Interviewer: The target is a LysR family transcriptional regulator from Faecalitalea cylindroides, and the sequence shown may be only one domain of it.
Target: MDIDRCKALIYAIDTGSLFAAAGKLNITTSGISKMMSTFEHEIGFELLYRNRGGVIPTKKCLDILPSIRQLVEQNEMCDKLVETISEQPQGRIKIGCAHHAYLSW
Starting binder, 89 residues: EEEIPFSSKYSSEAFKIGERLKRELIESGVGELKALAYSKKEKGEFKPKTITLTPDIELYGADYLSKNTLRFILEDKDDNVYRATVKLN

Predicted structure:
């Protein structure tokens, strides 16, 4: 499952607009529309009712949306860990969330 | 990056509150919502519409837009889907 398409879906739902979501991703509205169509084709069902007036998620989309949100969250955590390892050539990582409470002890 | 929550727990919590609020709005007799409407049968463009909440109109999703604002996703028995914003207070 493509993480960039998952992020695009979340932004479209949360903003209610493909136009606004495209702005957040620095891509065109037609580009995000194609990403959503490709995503729907790969999974075999529609995720969004959409046109120029906005975006409404389908029932099936709402069923999977919590898992998609968690997938994106875990991907971001993995990306942060990779960055941390790349900055610490000791072969040992310092595991910490990017929250103030973990960093300021 | 912190504008949009990635946790599913907000949607589940919002749905429970939304079901309660929908019932309250129906019982009070003031269950009109401004919505964006879409016909699954006819398709085409979204249309602004004022709807009256009834027990026949199913809430199938809710989400927080802000601390005091919910977004409802609703469907009626005629395959019309609605997106509406409801203030909590």
């Amino acid at each position: 499952m493509d993480i960039d398409r998952c992020k695009a879906l979340i932004y479209a739902i949360d903003t209610g607009s493909l136009f606004a979501a495209a702005g957040k991703l620095n891509i065109t509205t037609s580009g995000i529309s194609k990403m959503m169509s490709t995503f729907e084709h790969e999974i075999g069902f529609e995720l969004l009712y959409r046109n120029r007036g906005g975006v409404i998620p389908t029932k099936k989309c709402l069923d999977i949306l919590p898992s998609i949100r968690q997938l994106v969250e875990q991907n971001e955590m993995c990306d942060k860990l990779v960055e941390t390892i790349s900055e610490q050539p000791q072969g040992r990582i310092k595991i910490g969330c990017a929250h103030h409470a973990y960093l300021s002890w | 990056e912190e504008e949009i929550p990635f946790s599913s727990k907000y949607s589940s919590e919002a749905f429970k509150i939304g079901e309660r609020l929908k019932r309250e709005l129906i019982e009070s007799g003031v269950g009109e919502l401004k919505a964006l409407a879409y016909s699954k049968k006819e398709k085409g463009e979204f249309k602004p519409k004022t709807i009256t909440l009834t027990p026949d109109i199913e809430l199938y999703g809710a989400d927080y837009l802000s601390k005091n604002t919910l977004r409802f996703i609703l469907e009626d028995k005629d395959d019309n889907v609605y997106r509406a914003t409801v203030k909590l207070n």
Everything here is calculated: a structure prediction model's view of the interface, not a lab assay, decides how each change is judged. The first round makes one change to the starting design, K40R, in a binder loop. Is this variant predicted to bind the target more strongly?

Designer: No, it is predicted to bind far more weakly, so the starting design remains the running best. Lys40 lies against the target's Tyr49. The model cannot place Arg40 with confidence, so its new contacts can't be read. Arginine keeps the positive charge, so charge alone probably isn't what Lys40 contributes; the bulkier end group may suit this spot less well.

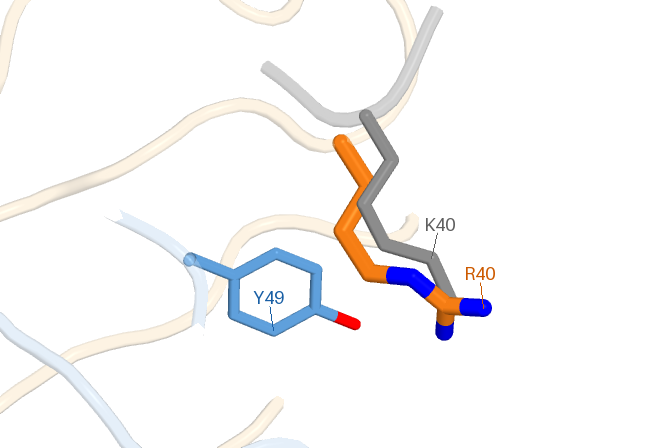
K40R beside the target's Tyr49, with the old side chain in gray, the new one in orange and the target in blue. Each close-up shows one of several predicted models, with close polar atoms joined by dashes; some don't hold up in repeat predictions, and the text doesn't count them.

Interviewer: Next is E58V, on the binder's third strand. Where is it predicted to stand relative to the running best?

Designer: Far behind it, by the prediction, so Glu58 stays. In the running best, Glu58 forms a salt bridge with the target's Lys59. Valine has no charge to offer that lysine, which is a likely reason for the drop. The position of Val58 itself is uncertain in the model.

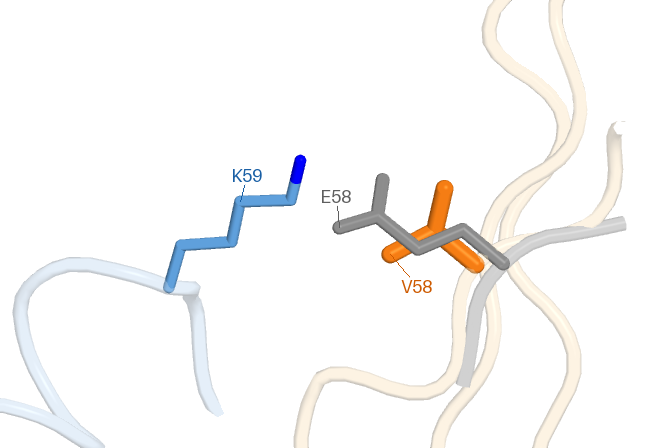
E58V near the target's Lys59, with the variant laid onto the earlier design's pose.

Interviewer: Round three pairs two changes in the binder's N-terminal loop, I4A/F6I. In which direction do they shift predicted affinity?

Designer: Neither; predicted affinity is about unchanged, and the pair is not carried forward. Ile4 has no lasting contact with the target, and Phe6 only grazes Arg69. After the changes, neither position touches the target steadily. Ser8, nearby in the binder, also loses its contact with the target's Pro66. A flat result is what one might expect where so little contact exists to begin with.

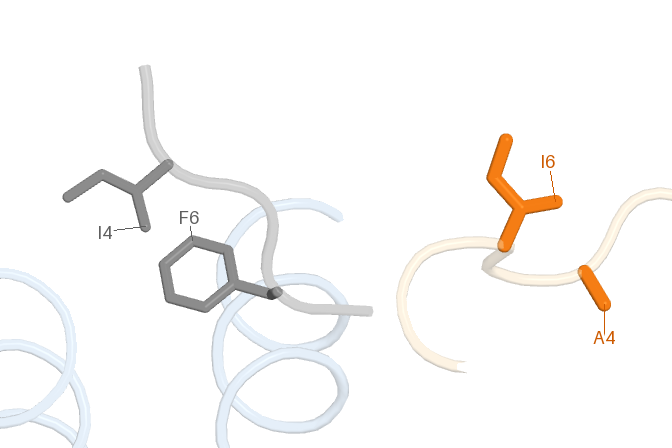
I4A/F6I, with the old binder laid onto the new pose; no target residue is close enough to be drawn.

Interviewer: Now E75M, on the binder's fourth strand. Is it predicted to bind more strongly?

Designer: No, far more weakly, according to the model, and Glu75 is kept. That is a large effect for a residue that makes only slight contact with the target's Lys59. Methionine removes a negative charge close to a positive one, which may be part of the cost. The contacts alone don't explain the size of the drop, and Met75 isn't placed reliably.

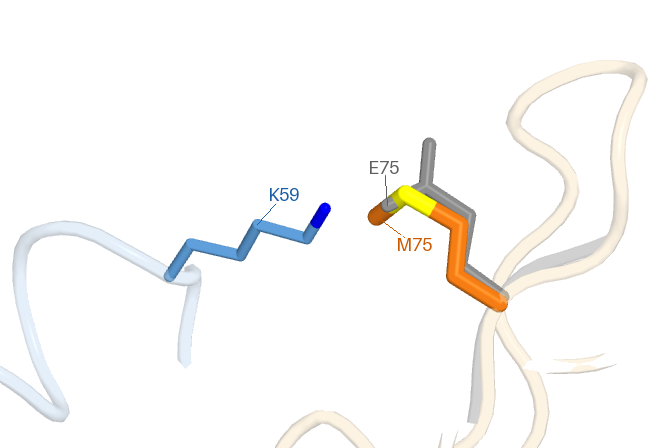
E75M near the target's Lys59, with the variant laid onto the earlier design's pose.

Interviewer: Back to the loop position from the first round, this time with K40A. Where does the model put it against the running best?

Designer: Behind it, so Lys40 stays. Alanine cuts the side chain to a stub, probably too short to cover the target's Tyr49 as lysine does, though the model is unsure where Ala40 sits. With the arginine result, this suggests that lysine's own length and shape matter here.

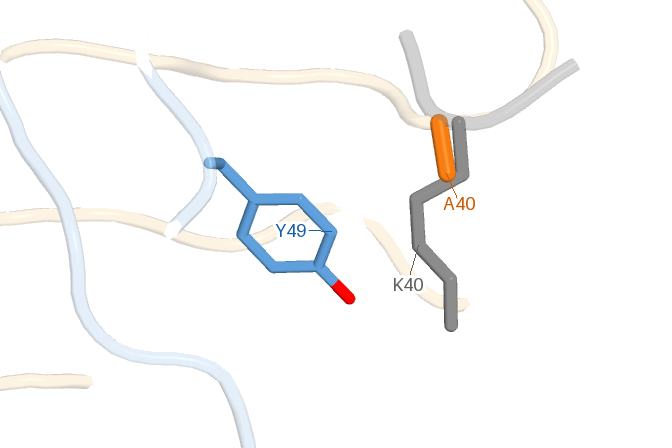
K40A beside the target's Tyr49.

Interviewer: E45D is a smaller step, in another binder loop. Which way does predicted affinity move?

Designer: Neither way; it is predicted to be about level, and the change is not adopted. Glu45 forms a salt bridge with the target's Arg52. Asp45 loses it and only brushes Asn51, and Ser8 again loses its contact with Pro66. Aspartate carries the same charge on a shorter side chain, so it may simply fall short of the arginine. That the ranking holds suggests this salt bridge adds little.

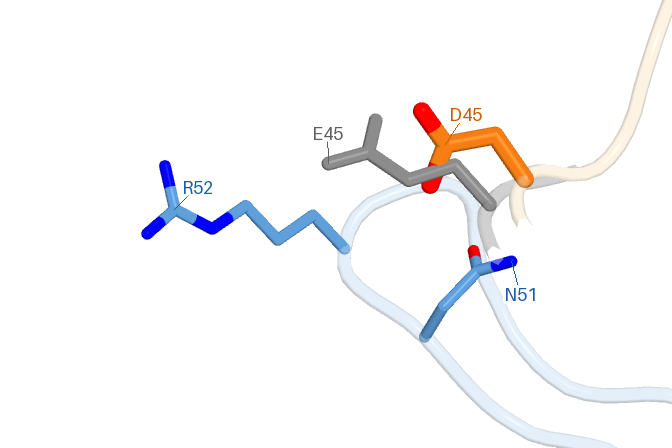
E45D near the target's Asn51 and Arg52.

Interviewer: Next door is Phe46, and the change is F46W. Is the variant predicted to bind the target more strongly?

Designer: No, the prediction is far weaker binding, so Phe46 stays. This loop residue has the widest contact in the starting design: Tyr49, Arg50, Asn51, Gly53, Gly54, Val55 and Ile56 of the target all surround it. Tryptophan is also aromatic but larger, and may be too big for the space. The model gives no dependable position for Trp46.

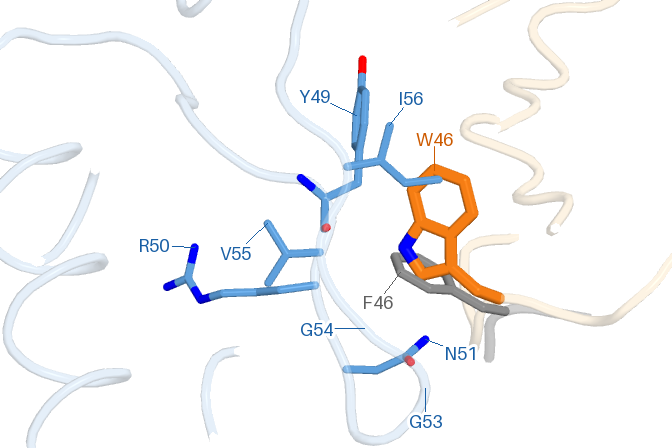
F46W among the target's residues Tyr49 to Asn51 and Gly53 to Ile56, with the variant laid onto the earlier design's pose.

Interviewer: The same position, now with a charge: F46E. Where does it stand, by the prediction?

Designer: Behind the running best, which is unchanged. Glutamate replaces an oily side chain with a negatively charged one. Arg50 and Arg52 are close by on the target, but much of the surface around position 46 is nonpolar, and burying a charge there probably costs more than it returns. Glu46's own contacts are uncertain.

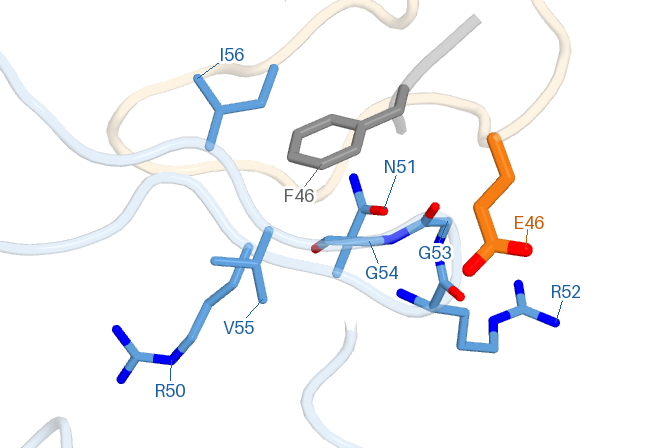
F46E near the target's Arg50 to Ile56, with the variant laid onto the earlier design's pose.

Interviewer: Round nine combines Y38M, on the binder's first strand, with F46I in the loop. In what direction do they shift predicted affinity?

Designer: Downward, and neither change is kept. Tyr38 rests on the target's Tyr49, which Phe46 also touches, so both changes bear on the same neighborhood. Methionine gives up an aromatic ring facing another aromatic residue, and isoleucine is smaller than phenylalanine. Either could be responsible; the pair can't say which, and neither new side chain is placed with confidence.

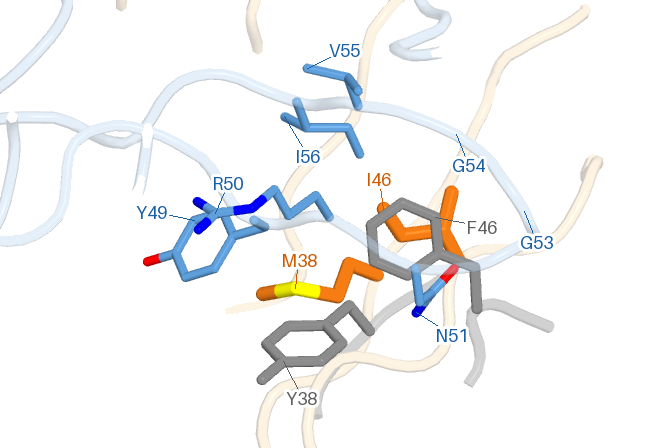
Y38M/F46I near the target's Tyr49 to Asn51 and Gly53 to Ile56.

Interviewer: Position 75 comes up again with E75K. Is it predicted to bind more strongly?

Designer: No, far more weakly, by the model's estimate, and Glu75 remains. The change puts a positive charge near the target's Lys59, where a negative one had been. Repulsion between the two lysines is a plausible reason, although Lys75's position is not settled in the model.

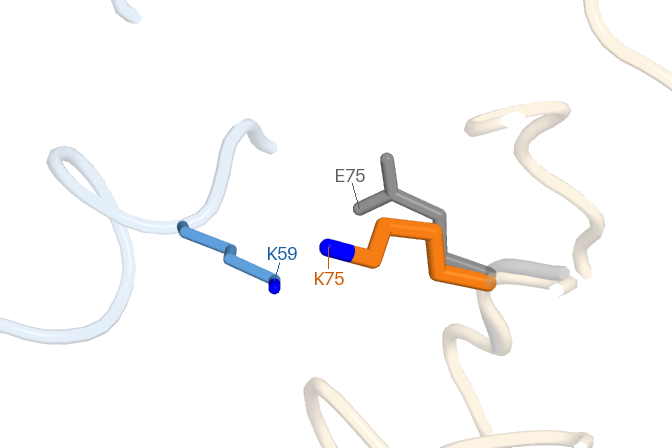
E75K near the target's Lys59, with the variant laid onto the earlier design's pose.

Interviewer: Now L36P on the first strand comes with E75D on the fourth. Where is the pair predicted to stand?

Designer: Far behind the running best, so both are dropped. Leu36 only skims the target's Gly53 and Ile56, and Glu75 has its light contact with Lys59. Aspartate keeps the negative charge, while proline tends to disrupt strands, so L36P may well do much of the damage. That is a guess, since the changes were not separated.

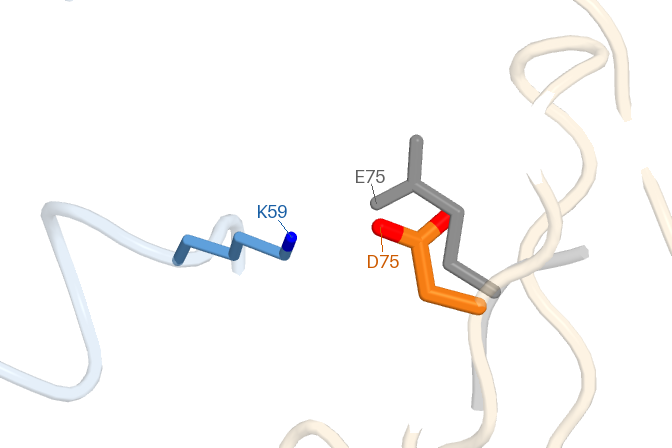
E75D near the target's Lys59, with the variant laid onto the earlier design's pose.

Interviewer: D63I is on the binder's third strand. Which way does it move predicted affinity?

Designer: Upward; it is predicted to bind better, and D63I is carried forward in a new running best. Asp63 had a salt bridge with the target's Arg69, but it also sat near Asp14, which has the same charge. Ile63 touches Ile13, Asp14, Leu65 and Arg69 only lightly. Relief from that repulsion may outweigh the lost salt bridge. The gain comes even though Ser8 loses Pro66, Glu58 loses its salt bridge with Lys59, and Tyr60 loses Leu62.

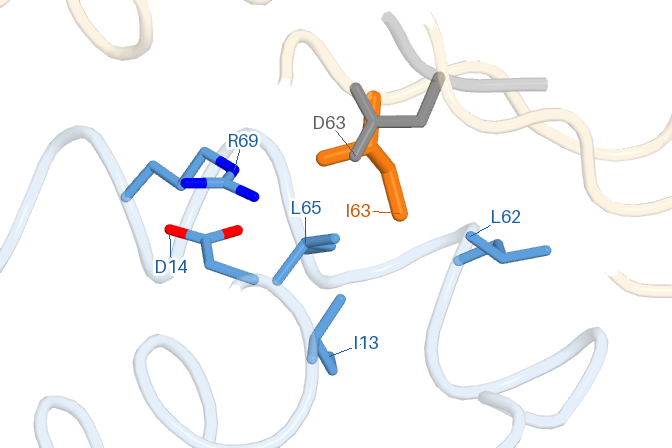
D63I near the target's Ile13, Asp14, Leu62, Leu65 and Arg69.

Interviewer: With Ile63 in place, the next change is R83Y on the fifth strand. Is it predicted to bind more strongly?

Designer: No, far more weakly, in the model's view, so Arg83 stays. Its side chain hydrogen-bonds to the target's backbone at Gly16 and Val55 and also lies against Ile56. Tyrosine lacks arginine's charge and its long, flexible reach, so it probably can't make the same set of contacts. Where Tyr83 goes instead is unclear.

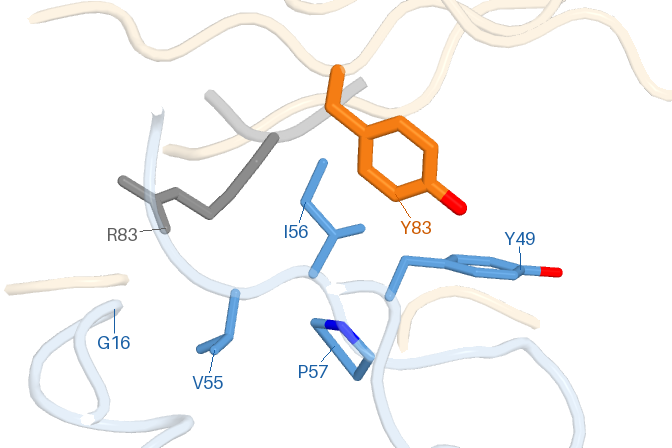
R83Y near the target's Gly16, Tyr49, Val55, Ile56 and Pro57.

Interviewer: Round fourteen joins Y38V on the first strand to R71Q on the fourth. Where does the model place the pair?

Designer: Behind the running best, and neither is adopted. Val38 still touches the target's Tyr49. Arg71's side chain had hydrogen bonds to the backbone of Ile13 and Asp14, while Gln71 makes no lasting contact. Arg83 picks up the backbone of Ile13 but lets go of Gly16. The shorter, uncharged glutamine may be the weak point, but the two changes were made together, so that stays open.

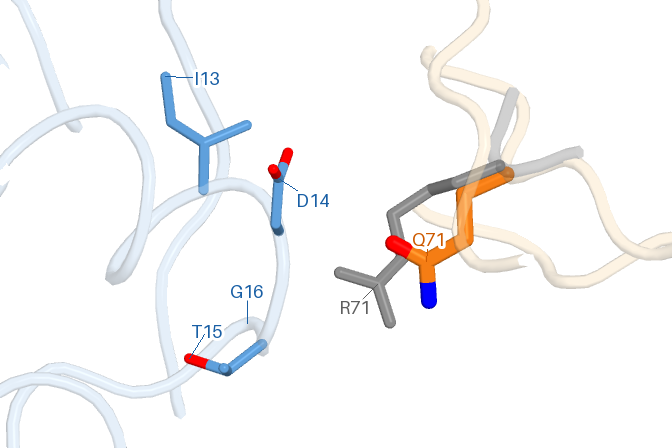
R71Q near the target's Ile13 to Gly16.

Interviewer: Then I73V, also on the fourth strand. In which direction does predicted affinity go?

Designer: Downward, so Ile73 is retained. It sits against the target's Ile56, Pro57 and Leu62; Val73 keeps the last two and loses Ile56. Valine is slightly smaller, so it probably fills this greasy patch less fully. Phe46 gains contact with Arg50, which evidently doesn't make up for it in the prediction.

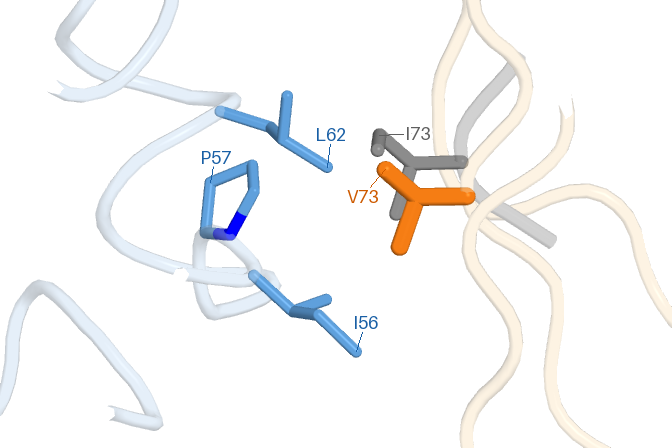
I73V near the target's Ile56, Pro57 and Leu62.

Interviewer: The same position changes again, together with the loop: F46I/I73Y. Is this variant predicted to bind more strongly?

Designer: Yes, far more strongly, by the prediction, and both changes are carried forward in a new running best. Ile46 gives up Tyr49 and Val55 but touches Arg50, and its backbone now hydrogen-bonds to Asn51. Tyr73 rests on Pro57 and Leu62 without Ile56. Elsewhere, Tyr60 regains Leu62 and a hydrogen bond to Pro57's backbone, and Val81 reaches Tyr49, while Arg71 loses Asp14. Tyrosine's larger ring may cover the patch better, but the pair doesn't show which change matters more.

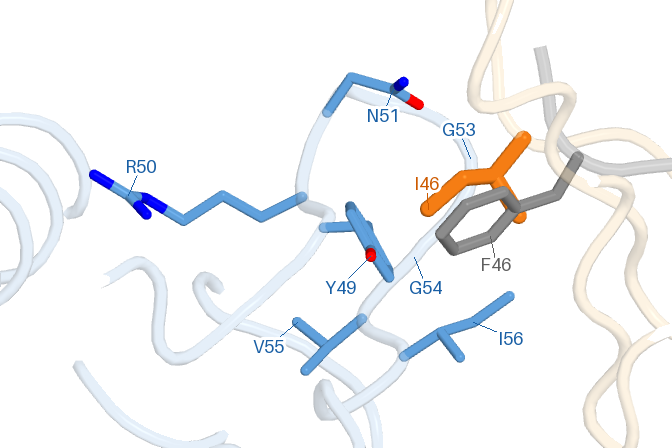
F46I near the target's Tyr49 to Asn51 and Gly53 to Ile56.

Interviewer: From that design, I46L swaps one oily side chain for another. Where is it predicted to stand?

Designer: Behind the running best, so Ile46 stays. Leu46 keeps the backbone hydrogen bond to the target's Asn51 and its contacts with Asn51, Gly54 and Ile56, but loses Arg50 and Gly53. The two side chains are equal in size and differ only in branching, so shape is the likely reason.

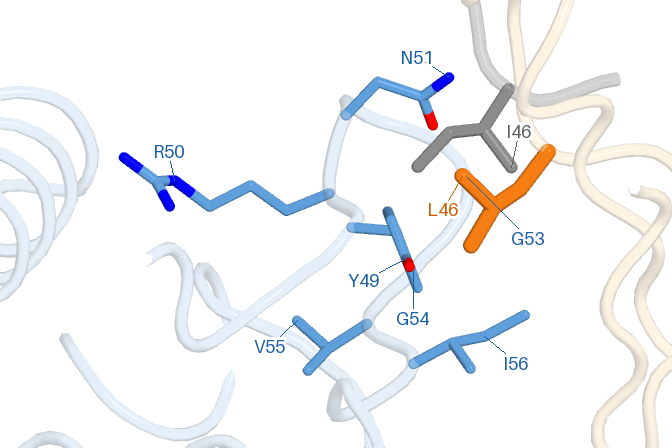
I46L near the target's Tyr49 to Asn51 and Gly53 to Ile56.

Interviewer: Which design is best overall, and what does it carry?

Designer: The one with D63I, F46I and I73Y, predicted to bind far better than the start.
Final binder: EEEIPFSSKYSSEAFKIGERLKRELIESGVGELKALAYSKKEKGEIKPKTITLTPDIELYGAIYLSKNTLRFYLEDKDDNVYRATVKLN

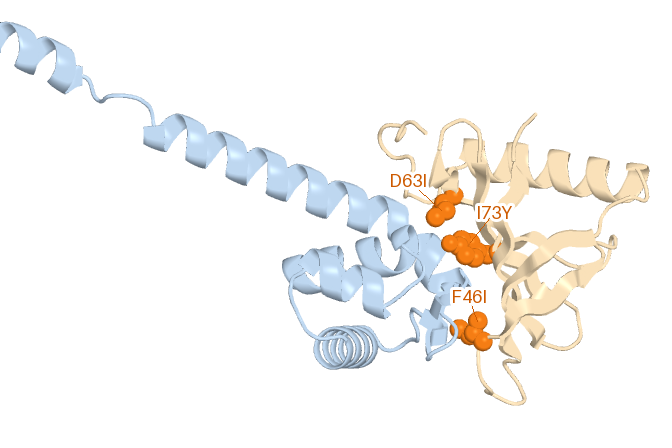
The whole final complex, with the target in pale blue, the binder in pale orange and the side chains that differ from the start as orange spheres.

Interviewer: So what does this target want from a binder?

Designer: The predictions favor a mostly nonpolar center with a few well-placed polar arms. Around the target's Asn51 to Ile56, position 46 favors a mid-sized oily side chain. Isoleucine beats leucine in the final setting, while tryptophan and glutamate both fall behind phenylalanine in the starting one. F46I itself was only tried alongside other changes, losing with Y38M and winning with I73Y.

Position 73, over Pro57 and Leu62, favors bulk: valine does worse than isoleucine, and tyrosine belongs to the winning pair. Lysine at 40 beats both arginine and alanine against Tyr49. Tyr38 also covers Tyr49, but it was only changed in pairs, so its own weight is unknown.

Arginine at 83 looks important for gripping the target's backbone, and Arg71 may help in the same way, though its test was shared with Y38V.

Charge needs care. Near Asp14, the predictions favor an oily residue at 63 over a negative one. Near Lys59, Glu75 should stay: methionine and lysine both cost a lot, while aspartate was only tried beside a proline. Glu58 is less certain. Valine there was costly at the start, yet the final interface no longer shows its salt bridge. The salt bridge from Glu45 to Arg52 seems dispensable, and positions 4 and 6 appear to matter little.